Scientist: The target is a bacterial acetyltransferase of the GNAT family: MEYIIKKHDNKFFIEDEVNNLIAEITFYFSDDKTIVIDHTYVSENLKGKGVATMLLDKTVEYARNKNYKIVPLCSFAVKKLNESDKYKDVLK

The starting design is a 72-residue minibinder: NNLSREEKIREIRRLRRIEGIIEPIIAVLLLIHAAIFDPDSEEEVIVRKSIRFLYRILRKTRRRRRELEAEL

Where do they meet?

Colleague: Mainly along the target's strands and neighboring loops. The binder's first helix puts His33 against target Leu73, and Pro39, in the following loop, rests on target Ser75. From the second helix, Ile51 meets target Leu73, Tyr55 covers target Tyr28, Ser30 and Val36, and Arg52, Arg59 and Arg66 pair with target Asp38, Asp32 and Asp31, respectively. All structures and binding effects here are computed, not measured.

Scientist: What do Tyr55→His and Arg66→Lys do in the second helix?

Colleague: The mutant ranks about level with the start, which remains the working design. His55 gains a hydrogen bond to target Tyr28 but no longer reaches Val36, while Lys66 loses the salt bridge to target Asp31. Gain and loss may cancel.

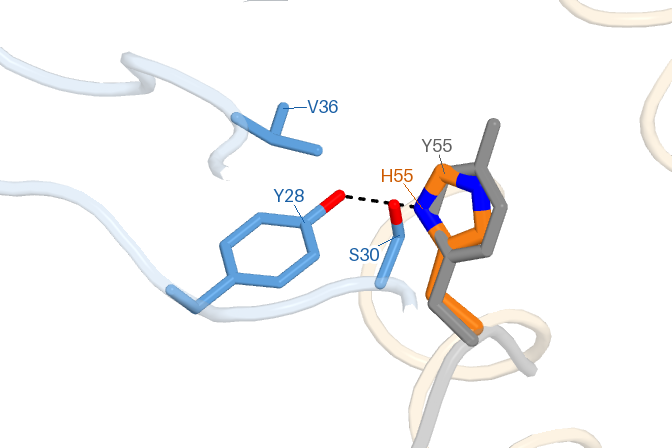
Tyr55→His beside target Tyr28, Ser30 and Val36, with the old side chain gray, the new one orange and target residues blue. Here and below, any dashes link polar atoms that lie close in one sampled model; some don't hold up in repeat predictions, and the text doesn't count them.

Scientist: And Tyr55→His with Pro39→Asp in the loop?

Colleague: That pair ranks higher and becomes the working design. His55 again bonds to target Tyr28. Where proline only rested on target Ser75, Asp39 hydrogen-bonds to its side chain and backbone. The added polar contacts plausibly help, though neither change appears alone here.

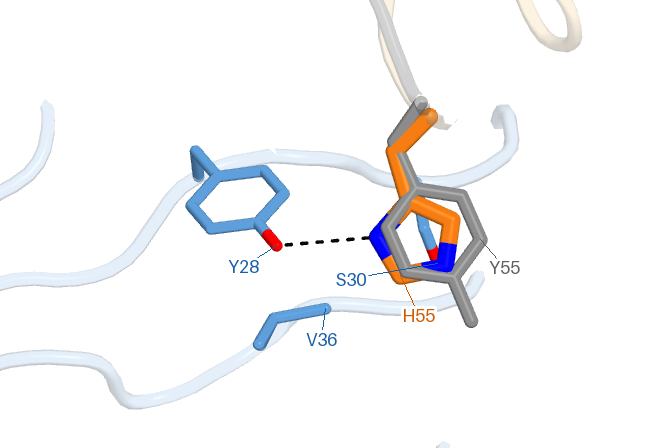
Tyr55→His near target Tyr28, Ser30 and Val36.

Scientist: What about Ile51→Trp, in the second helix?

Colleague: It is far less likely to bind, by the model, and is dropped. Isoleucine fits against target Leu73, whereas the tryptophan mutant has no reliable placement. The bulky double ring probably lacks room.

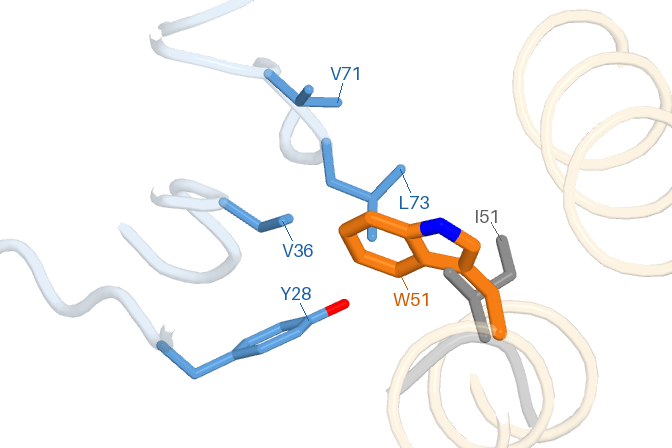
Ile51→Trp overlaid on the earlier design's pose, with target Tyr28, Val36, Val71 and Leu73.

Scientist: Next door, Arg52→Pro?

Colleague: The calculation strongly disfavors it, so Arg52 stays. Arginine lies against target Tyr28 and pairs with target Asp38. Proline cannot offer that reach or charge and tends to disrupt helices, which may explain why no convincing complex emerges.

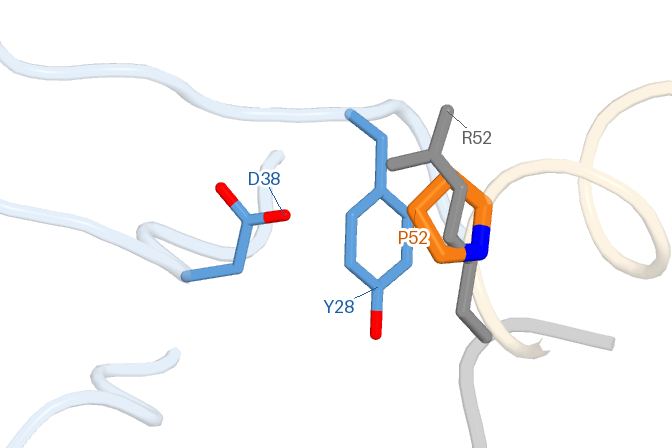
Arg52→Pro beside target Tyr28 and Asp38.

Scientist: Suppose His33→Lys, in the first helix, accompanies the reversal His55→Tyr.

Colleague: The mutant ranks far lower and is set aside. Its position on the target is uncertain. It gives up both histidines, one bonded to the backbone of target Leu73 and the other to target Tyr28. Since the start accommodates Tyr55, I suspect the charged lysine beside hydrophobic Leu73, but that is an inference.

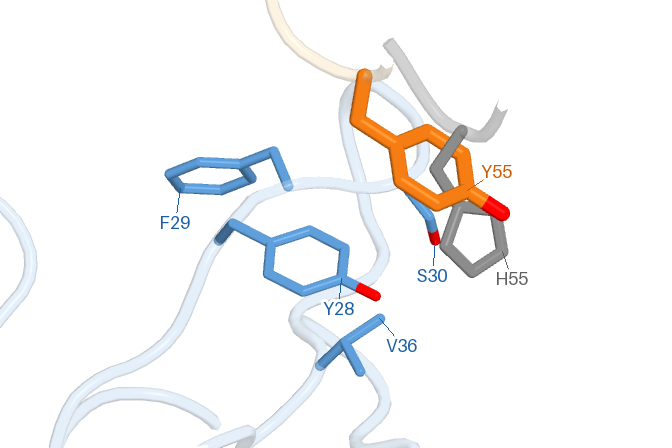
His55→Tyr with target Tyr28, Phe29, Ser30 and Val36.

Scientist: How does Asp39→Ser fare in the loop?

Colleague: The calculation favors it, making it the working design. Ser39 has no lasting target contact, so the aspartate's bonds to Ser75 disappear. However, binder Phe37 now settles against target Ser75, Val78 and Lys79. The benefit seems to come indirectly, from how the loop sits.

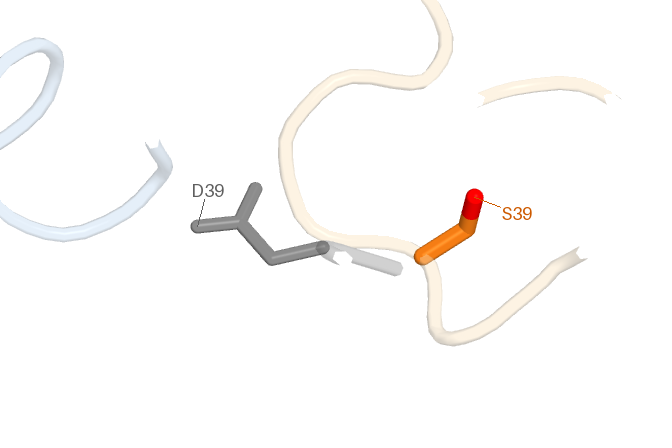
Asp39→Ser, with the old binder overlaid on the new pose and no target residue near enough to draw.

Scientist: What happens with Leu30→Phe in the first helix?

Colleague: Its rank is essentially unchanged, so the working design keeps leucine. Leu30 only grazes target Val71 and Leu73, while the larger ring sits against both. That fuller hydrophobic contact brings no predicted advantage here.

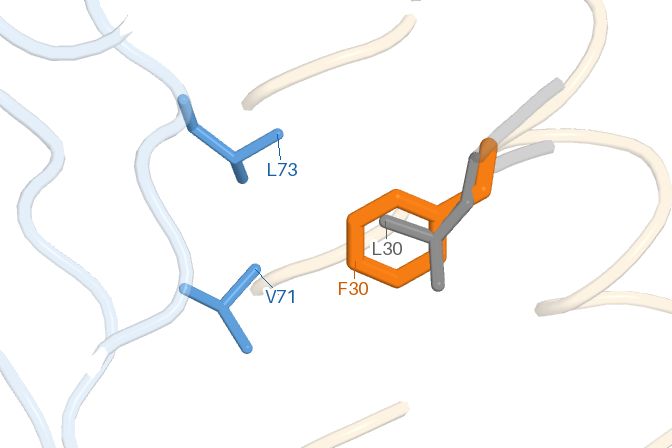
Leu30→Phe next to target Val71 and Leu73.

Scientist: And Arg52→Tyr together with Arg59→Ile?

Colleague: Binding becomes much less likely, by the model, and neither is kept. The salt bridges to target Asp38 and Asp32 both depend on these arginines, and without them the binder finds no dependable position. Losing positive charge over acidic residues may be responsible, but the changes cannot be separated.

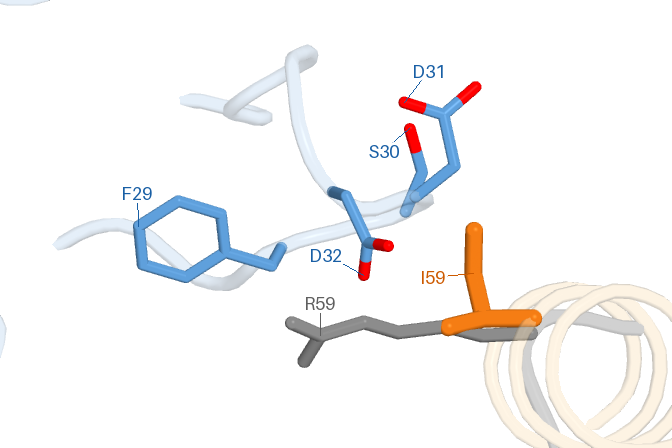
Arg59→Ile overlaid on the earlier design's pose, with target Phe29, Ser30, Asp31 and Asp32.

Scientist: What of Phe37→Lys in the loop, with Arg66→Ile?

Colleague: This mutant falls far down the ranking and is discarded, with its docking unresolved. Phe37 lies against target Ser75, Val78 and Lys79, whereas Arg66 now only brushes target Asp32. Replacing that ring with a positive charge near Lys79 looks the likelier cause, though it is not isolated.

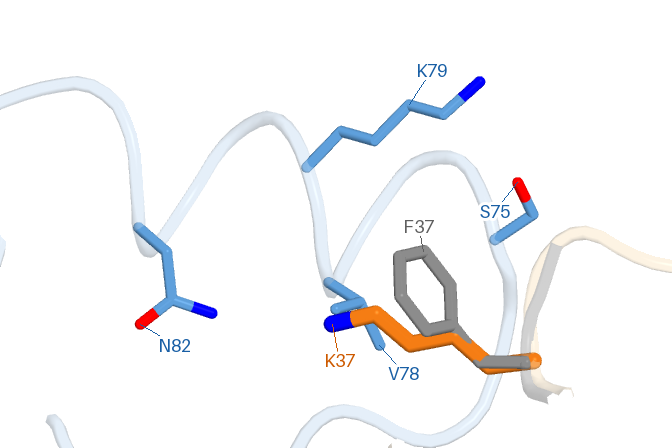
Phe37→Lys overlaid on the earlier design's pose, with target Ser75, Val78, Lys79 and Asn82.

Scientist: Take Arg59→Tyr and Thr61→Ala, both in the second helix.

Colleague: Together they are more likely to bind, by the model, and both enter the working design. Tyr59 gives up the salt bridge but lies along target Phe29, Ser30, Asp31 and Asp32. Binder Arg66 now pairs with target Asp32, and binder Arg62 gains a bond to the backbone of target Ser30. Nearby arginines thus seem able to supply the charge. Neither residue at binder position 61 holds a target contact, yet an effect on the helix is possible, so the credit stays with the pair.

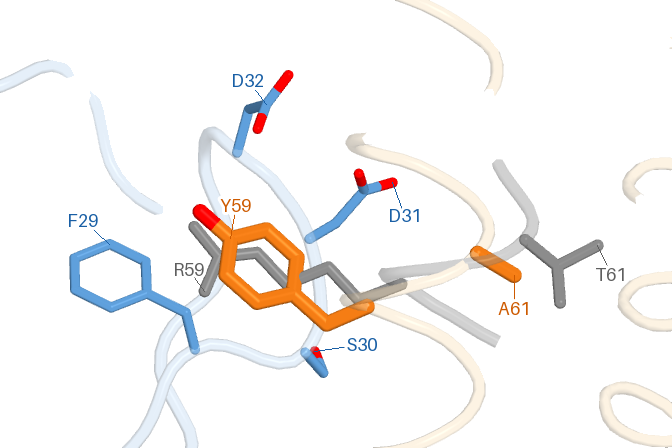
Arg59→Tyr and Thr61→Ala, with target Phe29, Ser30, Asp31 and Asp32.

Scientist: How about His33→Arg with Arg62→Asn?

Colleague: They are heavily disfavored by the calculation, and the working design stands. No trustworthy arrangement is predicted. The change at 33 puts a long, charged side chain where histidine meets target Leu73. Asparagine is uncharged and shorter than Arg62, which pairs with target Asp31 and bonds to Ser30. Either could be costly.

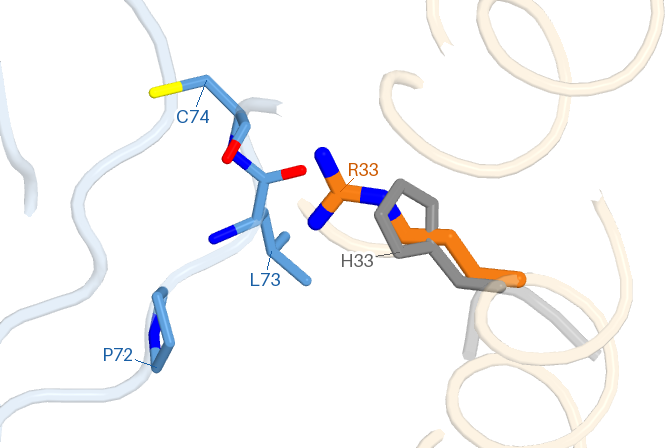
His33→Arg overlaid on the earlier design's pose, with target Pro72, Leu73 and Cys74.

Scientist: What if the loop goes back, with Ser39→Asp?

Colleague: That ranks much lower, so serine stays. Asp39 regains a hydrogen bond to target Ser75, but binder Phe37 leaves target Val78 and Lys79, and the binder's own Asp38 loses its bond to Ser75. In this setting, the new bond apparently costs more than it provides.

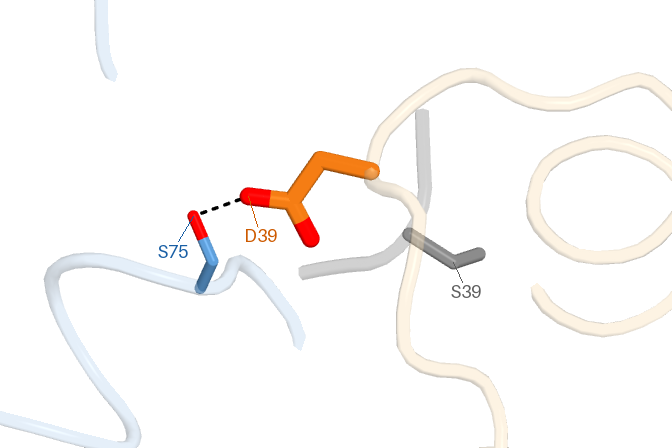
Ser39→Asp near target Ser75, with the old binder overlaid on the new pose.

Scientist: And Ile51→Thr?

Colleague: The mutant is less likely to bind, by the model, and is not retained. Threonine still touches target Leu73, but it is smaller and brings a hydroxyl to a hydrophobic contact, probably a poorer match. Elsewhere, binder His33 picks up target Cys74, while binder Asp38 loses target Lys79.

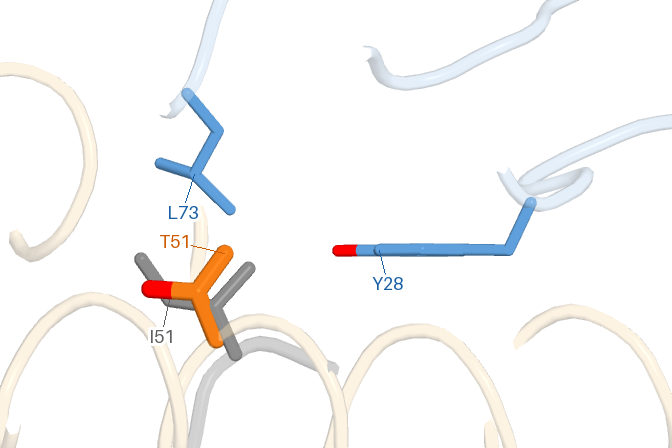
Ile51→Thr beside target Tyr28 and Leu73.

Scientist: What do His33→Ile and His55→Phe give?

Colleague: A far lower rank, so both histidines remain. Ile33 scarcely reaches target Leu73 and cannot make histidine's bond to its backbone. Phe55 covers target Tyr28, Ser30 and Val36 but lacks the hydrogen bond to Tyr28. Binder Arg48 gains a bond to the Leu73 backbone, while binder Arg62 loses its bond to target Ser30. Purely hydrophobic replacements seem inadequate at one or both positions.

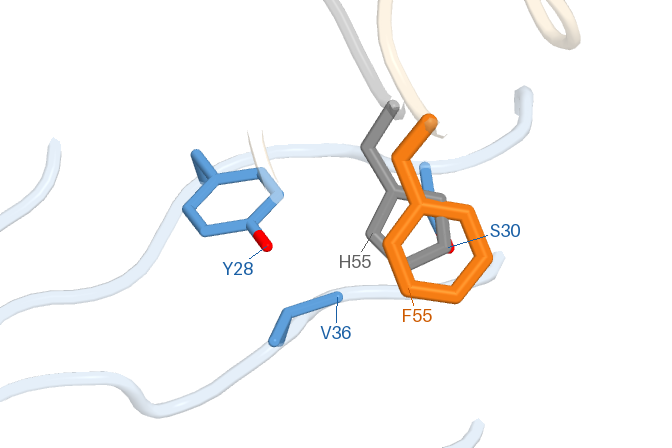
His55→Phe with target Tyr28, Ser30 and Val36.

Scientist: Suppose Leu30→Phe and Ser39→Asp come together.

Colleague: The combination is favored by the calculation and becomes the working design. Phe30 fills in against target Val71 and Leu73, and Asp39 bonds to target Ser75. Binder Asp40 gains a hydrogen bond to target His39, and binder Arg48 rests on target Asp38 and His39. Meanwhile binder Phe37 leaves target Val78 and Lys79, and binder His33 loses its backbone bond. Separately, Phe30 is neutral in an earlier design and Asp39 ranks much lower in this one, so together they may support a slightly different seating.

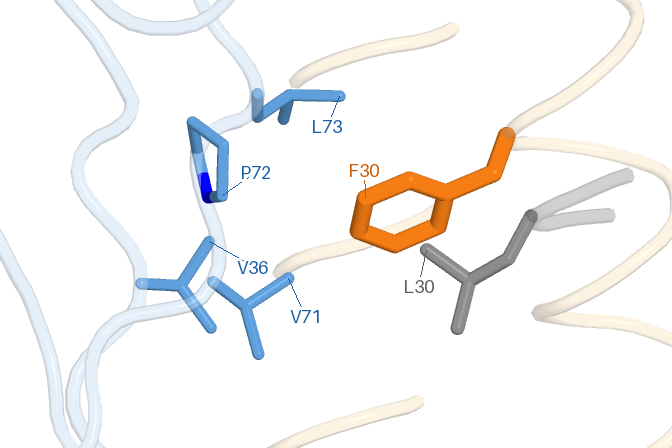
Leu30→Phe among target Val36, Val71, Pro72 and Leu73.

Scientist: From there, Phe30→Ile and His33→Leu?

Colleague: These rank lower and are left out. Both new side chains touch target Leu73, but Ile30 falls short of Val71. Binder Asp40 and Arg48 also lose target His39. The ring at 30 may help hold that arrangement, although the change at 33 could matter too.

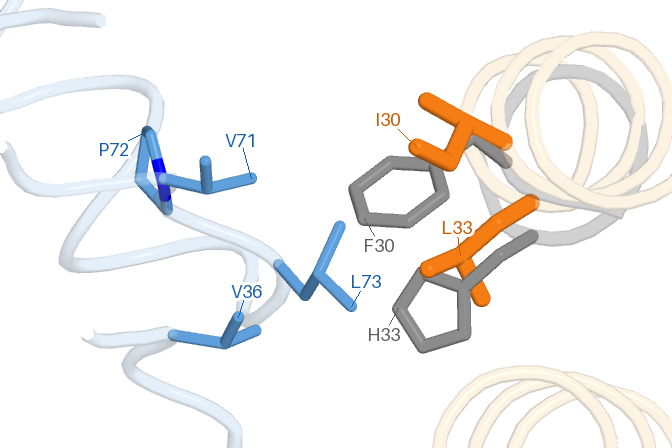
Phe30→Ile and His33→Leu, with target Val36, Val71, Pro72 and Leu73.

Scientist: What does Asp40→Ala do in the loop?

Colleague: It makes binding less likely, by the model, so Asp40 stays. Alanine cannot hydrogen-bond to target His39, and binder Arg48 loses that residue too. Binder Asp39 sits more fully against target Ser75, apparently without compensating. This single change supports a real role for the aspartate in the predicted interface.

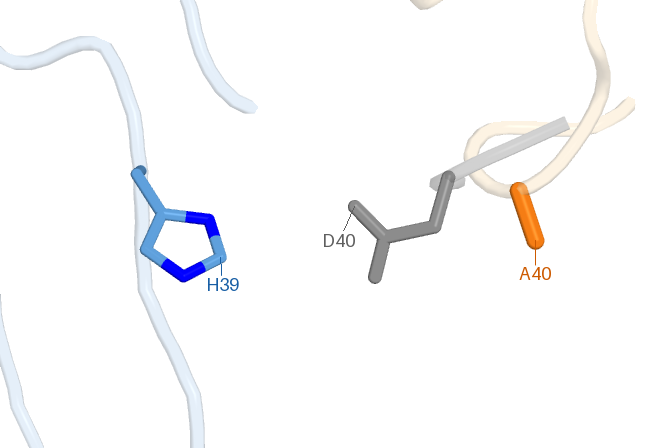
Asp40→Ala beside target His39.

Scientist: And Ile51→Thr paired with Arg63→His?

Colleague: The calculation disfavors the pair, and neither is adopted. Thr51 only skims target Tyr28 and Leu73, while binder position 63 has little contact with target Asp32 either way. Binder His33 recovers its bond to the Leu73 backbone, but binder Arg66 loses its salt bridge to Asp32. Threonine also ranks lower on its own, making it the likelier cause.

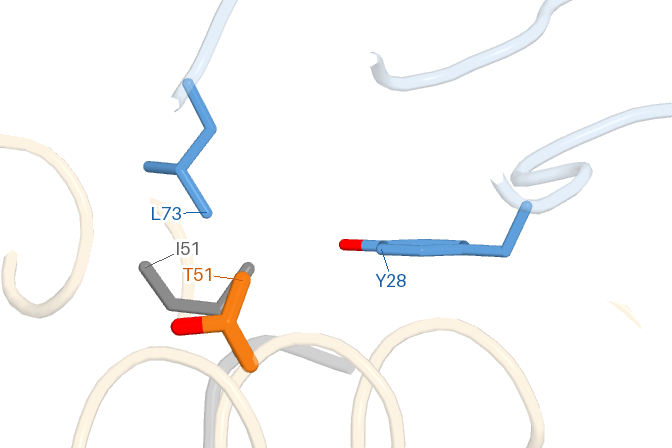
Ile51→Thr near target Tyr28 and Leu73.

Scientist: Which design comes out best overall?

Colleague: The one carrying Leu30→Phe, Pro39→Asp, Tyr55→His, Arg59→Tyr and Thr61→Ala. It ranks far above the start, with a confidently predicted interface: NNLSREEKIREIRRLRRIEGIIEPIIAVLFLIHAAIFDDDSEEEVIVRKSIRFLHRILYKARRRRRELEAEL

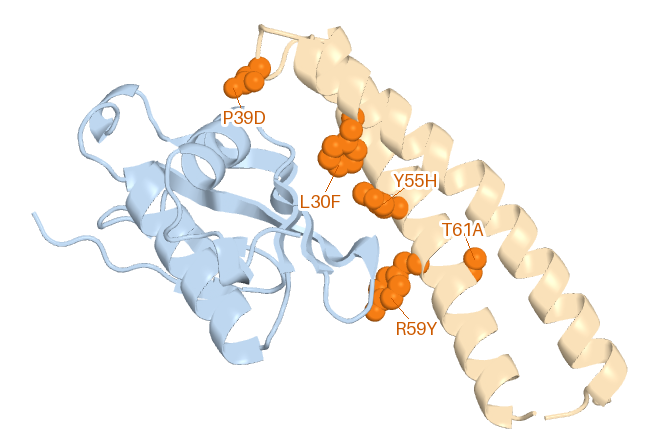
The whole final complex, with the target pale blue, the binder pale orange and side chains that differ from the start as orange spheres.

Scientist: So what does this target want from a binder?

Colleague: The predictions favor a fitted hydrophobic patch with polar contacts around it. Target Val71 and Leu73 are served by binder Phe30, His33 and Ile51. Position 51 prefers isoleucine to bulky tryptophan or polar threonine, and every mutant replacing His33 ranks lower, though always with a second change.

Along the strands, the favored binder has Arg52 paired with target Asp38, His55 bonded to target Tyr28, and Tyr59 lying over target Phe29 through Asp32. Binder Arg62 and Arg66 supply positive charge to target Asp31 and Asp32, and binder Arg48 rests on target Asp38, His39 and Leu73.

The binder's loop depends on context. The predictions favor either Ser39, with Phe37 against the target helix, or, better still alongside Phe30, Asp39 and Asp40 bonded to target Ser75 and His39. They argue against proline at 52, positive charge at 33 or 37, and stripping away the polar partners of target Asp38 and His39.